Designing a minibinder against a DUF1801 domain-containing protein

The binder covered a set of strands and their flanking loops on a DUF1801 domain-containing protein from Caulobacteraceae. This surface mixed aromatic side chains, positively charged arginines and lysines, and glycines that left the backbone accessible. All structures and binding outcomes here were computed rather than measured, and they may be mistaken.

The target sequence: MTDFAALRDALILRLRRAAPGMRTVGEGEGGVSLTSDWRSPLKPDAPMWFGGVRVGKAYVSYHLMPVYTHPALAAKISPALRRRMQGKSCFNFKAHDEALFDELEALTREGAALYGQPYPGG

The starting binder, 90 residues long: QELPADITIAELLEIMKLLIENPDYKGYDLDEVFDRIYYLLIIEGGAHAYFFGGKAPEDPELKELMELADALEEVDAELREAEGYFDDDD

The binder met the target through its second, third and fourth helices and a loop at its tail. Each design was made from the running best and compared with it, beginning with this starting sequence.

As far as binding the target went, D35S with A77K was predicted to be detrimental. In the binder's second helix, Ser35 kept the aspartate's hydrogen bond to the backbone of target Lys88 but lost its contact with Gly87. In the fourth helix, Lys77 lay against target Ala58, where the alanine had touched Tyr59, and binder Glu73 lost part of its hold nearby. Either swap could have been responsible, and both were dropped.

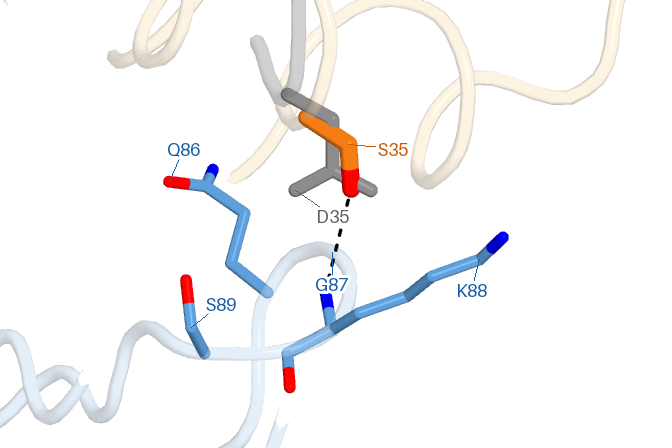
D35S beside target Gln86, Gly87, Lys88 and Ser89, with the old side chain gray, the new one orange and the target's residues blue. Only one of the repeated predictions is pictured each time, with dashes for its possible hydrogen bonds; the description keeps to bonds found in a majority of the models.

If I had to sum up the prediction for D31S in a word, it would be worse. Binder Asp31, in the second helix, had rested against target Gln86 and Gly87. Serine made a hydrogen bond to the Gly87 backbone but gave up that packing. The aspartate's shape or charge probably suited this loop better, and it stayed.

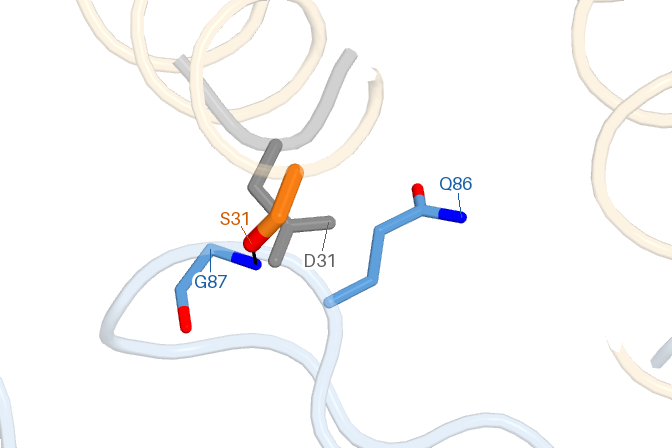
D31S beside target Gln86 and Gly87.

The binder bearing E74D and F86V was predicted to stick less well than the running best. In the fourth helix, Asp74 only grazed target Lys57, which the longer glutamate had leaned on. In the tail, Phe86 had lain against target Tyr59, Asn92, Phe93 and Lys94, whereas valine found no lasting contact. The cost could not be assigned to either swap alone, and neither was kept.

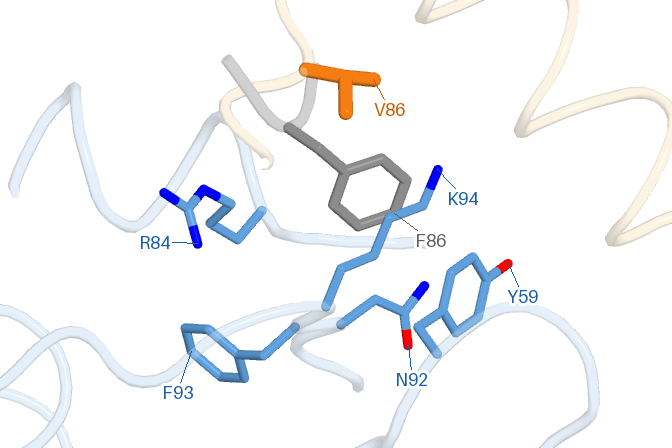
F86V with target Tyr59, Arg84, Asn92, Phe93 and Lys94.

For binding, E74Y with Y85W came out neutral in the prediction. Binder Tyr74 touched target Ala58 as well as Lys57. In the tail, Trp85 stayed against target Arg83 but lost the tyrosine's packing on Arg84 and Asn92 and its hydrogen bonds to the backbone of Arg84 and Met85. A gain may have offset a loss, or neither mattered much. The running best was unchanged.

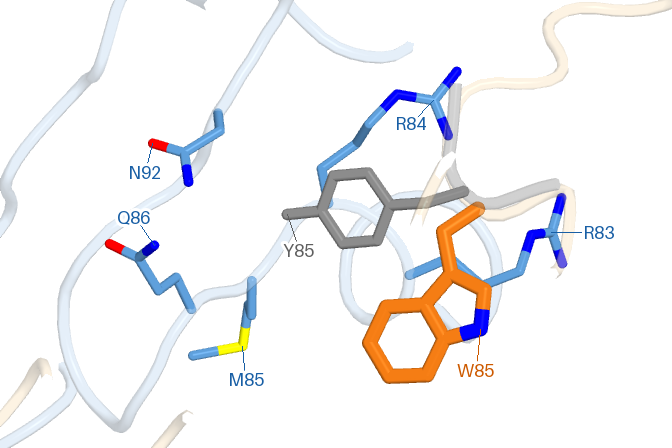
Y85W with target Arg83, Arg84, Met85, Gln86 and Asn92.

In a word, the computed effect of F86W was neutral. Tryptophan kept all of the phenylalanine's partners and added packing and a backbone hydrogen bond with target Arg84. There was evidently room for the larger ring, but extra contacts did not bring a better outcome, and the swap was set aside.

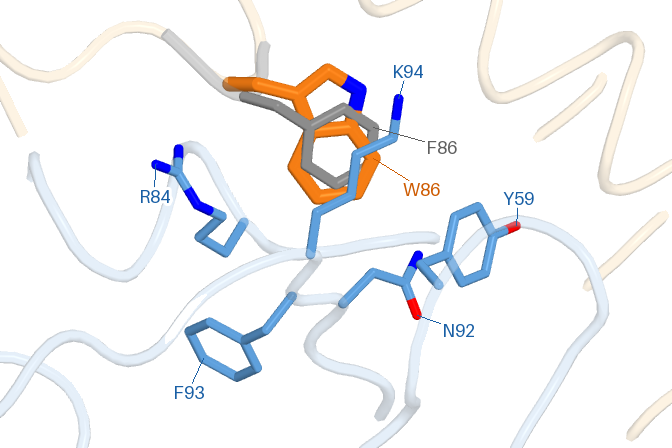
F86W with target Tyr59, Arg84, Asn92, Phe93 and Lys94.

The binder carrying F34Q and A77V was expected to hold the target more weakly than the running best. Gln34, in the second helix, still lay against target Gln86 and added a hydrogen bond to it. Val77 touched target Ala58 as well as Tyr59, while neighboring binder Asp76 lost its hydrogen bond to Gln86. Both designs that enlarged Ala77 had fared worse, hinting at limited room, though each included another swap. This pair was discarded.

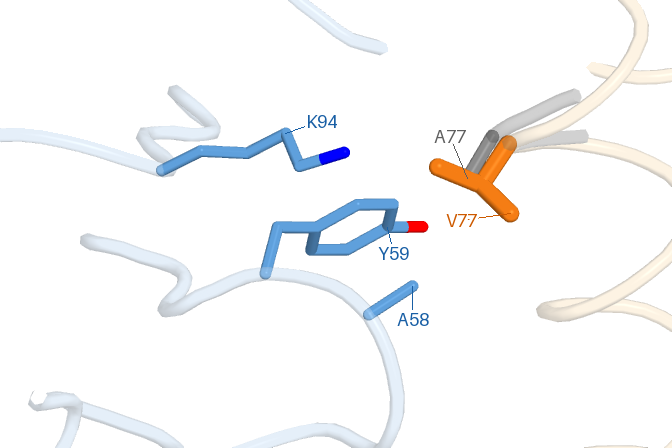
A77V with target Ala58, Tyr59 and Lys94.

As far as predicted binding went, Y38R was beneficial. Like the tyrosine, this second-helix arginine packed against target His63 and Cys90 and hydrogen-bonded to Gln86, but it also bonded to the Gln86 backbone. Arginine's long stem can pack while its tip donates hydrogen bonds, which plausibly explained the gain. The third helix adjusted too, with binder His48 gaining a hydrogen bond to target Ser33 and binder Phe52 losing some packing. This became the running best.

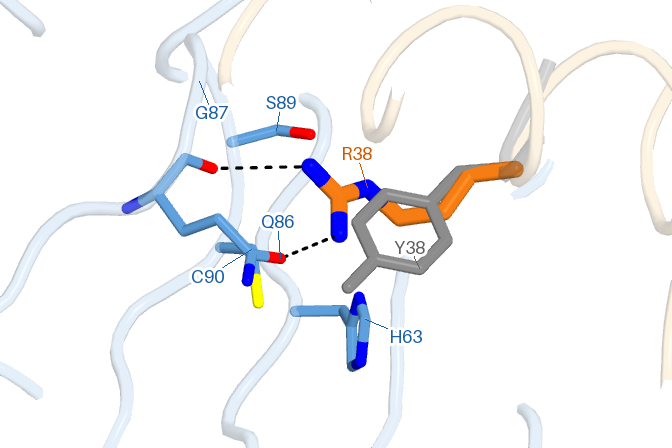
Y38R with target His63, Gln86, Gly87, Ser89 and Cys90.

My one-word summary of the prediction for H48A would be worse. Binder His48 had sat against target Val25, Ser33 and Trp49, hydrogen-bonding to the serine. Alanine hardly reached that patch, and binder Phe52 lost a backbone hydrogen bond to target Gly30. A ring able both to pack and to bond seemed useful here, and histidine stayed.

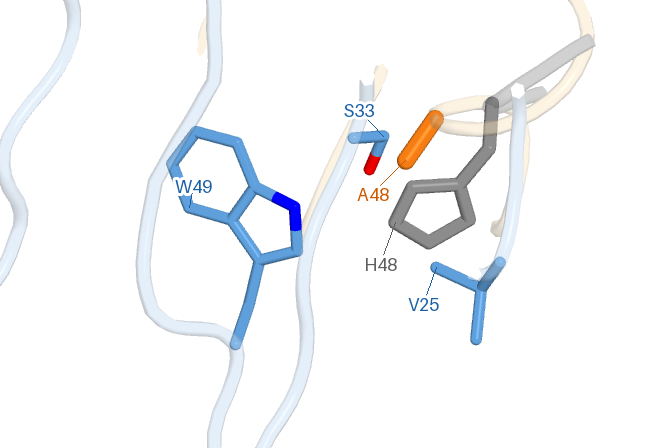
H48A with target Val25, Ser33 and Trp49.

The binder bearing E44L was predicted to stick about as well as the running best. Glu44, in the second helix, had formed a salt bridge with target Lys43, which leucine only brushed. Exposed salt bridges often contribute little because water competes for both charges, and that may have applied here. The swap was not adopted.

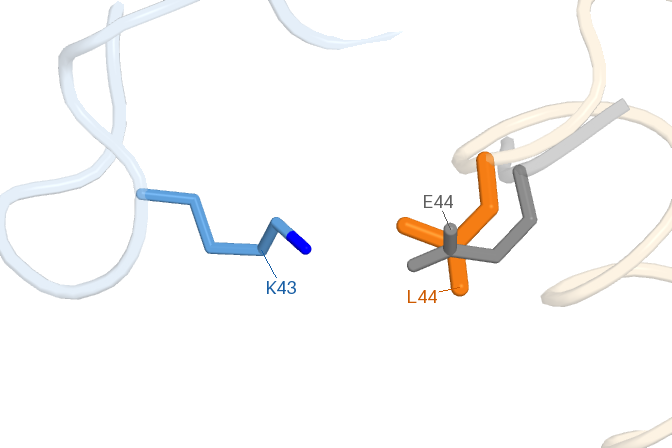
E44L beside target Lys43.

In terms of modelled binding, F51Y was beneficial. Binder Phe51, in the third helix, had touched target Trp49, Arg54 and His63. Tyrosine kept only Arg54, adding a hydrogen bond to it from the binder's backbone. Next door, binder Phe52 regained target Trp49, Gly52 and Val53 while leaving Gly26, Glu27 and Gly30. The new hydroxyl had no evident partner, so the gain may have come from this reseating. The design became the running best.

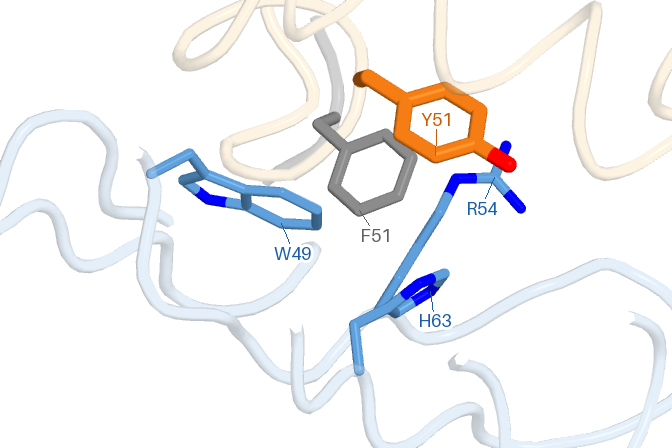
F51Y with target Trp49, Arg54 and His63.

Put in a word, the forecast for D88G was better. Asp88, in the binder's tail, had by then formed a salt bridge with target Arg84, but it also sat near the negative charge of target Asp97. Glycine removed both interactions, and binder Asp89 picked up a salt bridge with Arg84 and contact with Ala95. Relief of repulsion was a likely reason, perhaps helped by a more flexible backbone. The swap was carried forward.

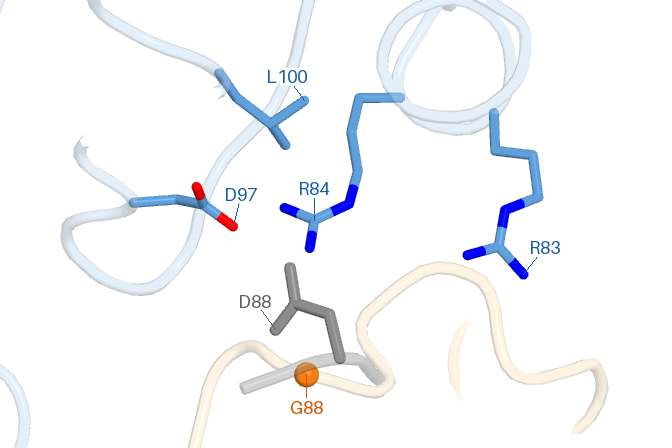
D88G with target Arg83, Arg84, Asp97 and Leu100.

The binder bearing E73D and F86I was predicted to stick better than the running best. Glu73 had made a salt bridge with target Arg54 and hydrogen bonds to the backbone from Lys57 to Tyr59. The shorter aspartate gave these up, stayed against Tyr59 and bonded to target Gln86. Ile86, like the earlier valine, made no stable contact. Meanwhile, binder Ala77 gained a backbone hydrogen bond to Tyr59, and binder Arg80 bonded to the backbone of target Arg83 and Met85. The fourth helix may have settled more favorably, but neither swap could be credited alone. Both entered the running best.

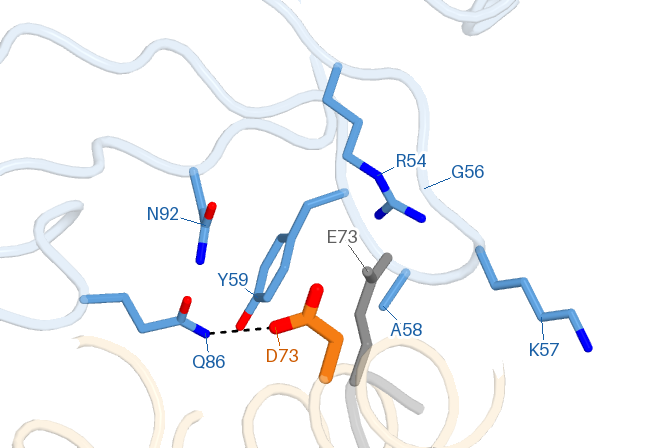
E73D with target Arg54, Gly56, Lys57, Ala58, Tyr59, Gln86 and Asn92.

As far as binding went, D31Q was predicted to be severely detrimental. Binder Asp31 had been packing against target Gln86 and Gly87 and bonding to the Gly87 backbone. With glutamine, the binder could not be placed on the target with confidence, so there were no reliable new contacts to interpret. Since smaller serine had also fared worse, the site seemed to prefer aspartate's particular length and charge, and it was retained.

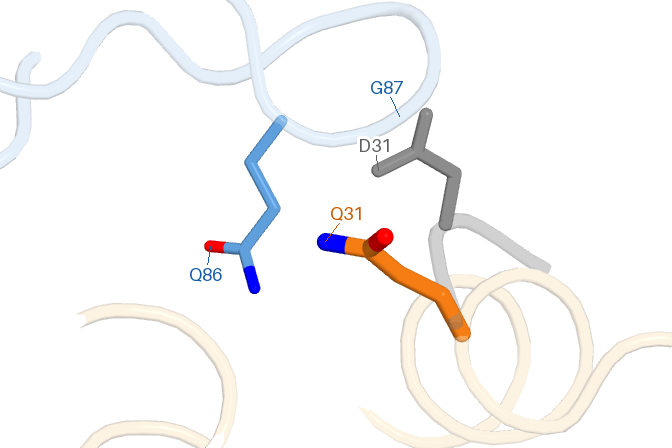
D31Q beside target Gln86 and Gly87.

If I had to give R80K a single word, the prediction would make it neutral. Lysine lost the arginine's hydrogen bonds to the backbone of target Arg83 and Met85 and only skimmed the surface. Those bonds apparently mattered less than they looked, and the running best stood.

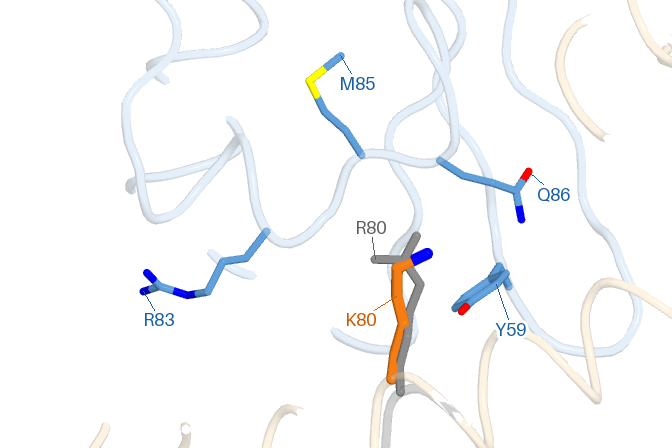
R80K with target Tyr59, Arg83, Met85 and Gln86.

The binder bearing F52R and D73S was expected to stick far less well than the running best. Binder Phe52 had nestled among target Val32, Ser33, Trp49, Gly52, Val53, Arg54 and His63. Arginine left that site for target Gly26 and Gly28, and Ser73 kept target Tyr59 but lost the bond to Gln86. The whole binder shifted, pulling its Ile43 and His48 off target Trp49. Putting a charge in place of a well-packed ring was the likelier cause, although it was not tested alone. Both swaps were dropped.

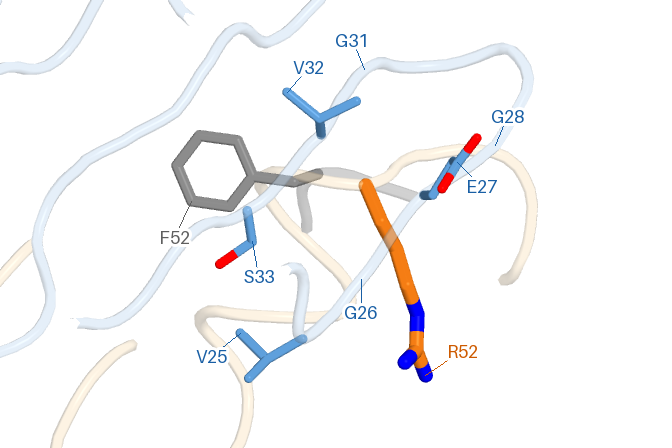
F52R with target Val25, Gly26, Glu27, Gly28, Gly31, Val32 and Ser33.

For predicted binding, G53A was strongly detrimental. Binder Gly53, in the third helix, had made backbone-to-backbone hydrogen bonds with target Glu29 and Gly30. Alanine kept the Gly30 bond but lost Glu29 and touched Glu27 instead. Binder Ile43 also came off target Trp49, and binder His48 off Ser33. Even a methyl group may have been too much where the backbones came so close, and glycine stayed.

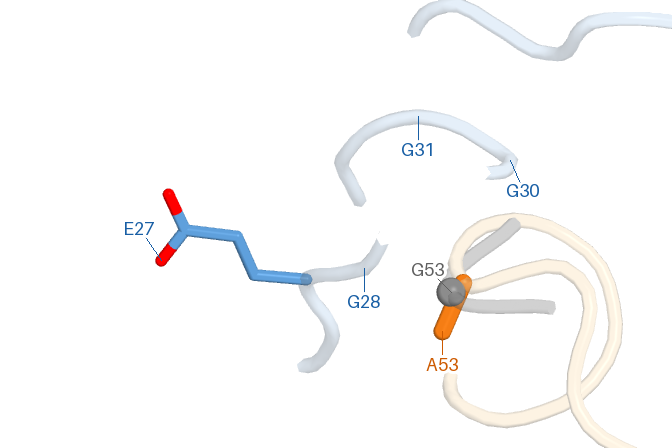
G53A with target Glu27, Gly28, Gly30 and Gly31.

Summed up in a word, Y51W was computed to be neutral. Tryptophan reproduced the tyrosine's packing and backbone hydrogen bond with target Arg54, consistent with either polar aromatic ring serving here. Tyrosine was kept.

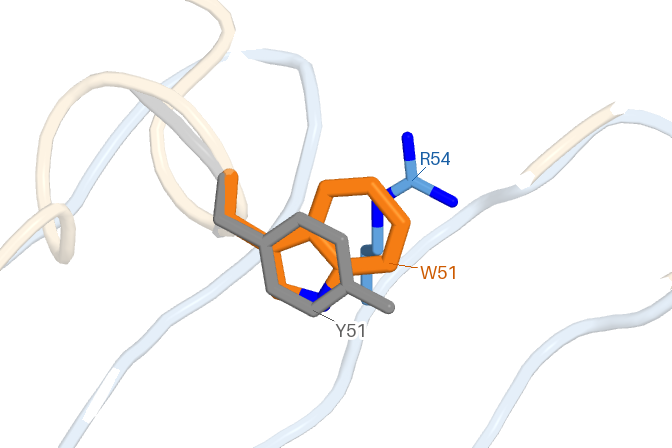
Y51W beside target Arg54.

The best design overall combined Y38R, F51Y, E73D, F86I and D88G. It was predicted to bind far better than the starting binder, with a confidently modelled interface.

Its sequence: QELPADITIAELLEIMKLLIENPDYKGYDLDEVFDRIRYLLIIEGGAHAYYFGGKAPEDPELKELMELADALDEVDAELREAEGYIDGDD

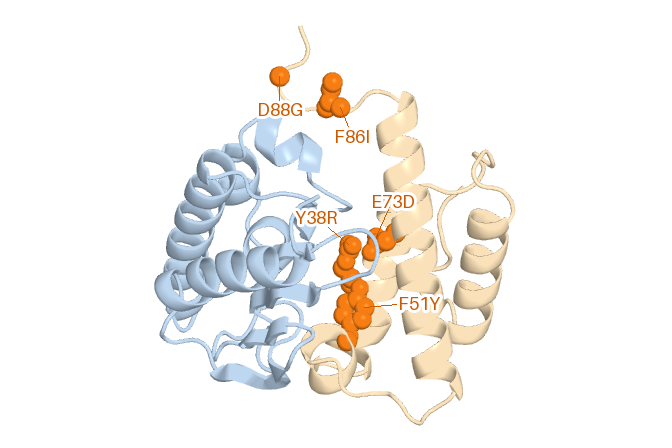
The whole final complex, with the target pale blue, the binder pale orange and the side chains that differ from the start shown as orange spheres.

The predictions favored a binder anchored in two main areas. On the target's strands, they favored His48 against Ser33 and Trp49, tyrosine or tryptophan at binder position 51 against Arg54, and glycine at 53 to meet the loop backbone. Phenylalanine at binder position 52 appeared to be the central packing residue, though it was changed only in a pair. Around target Gln86 and Gly87, they favored aspartate at binder position 31 and arginine at 38.

With less certainty, they favored Asp73 together with Ile86, and a small residue at binder position 77 beside target Tyr59. The binder's Glu44 and Arg80 were replaceable, and a larger ring at 86 added nothing. The things to avoid were a negative charge at binder position 88 near target Asp97, serine or glutamine at 31, loss of the ring at 48, even a small side chain at 53, and probably a charge at 52.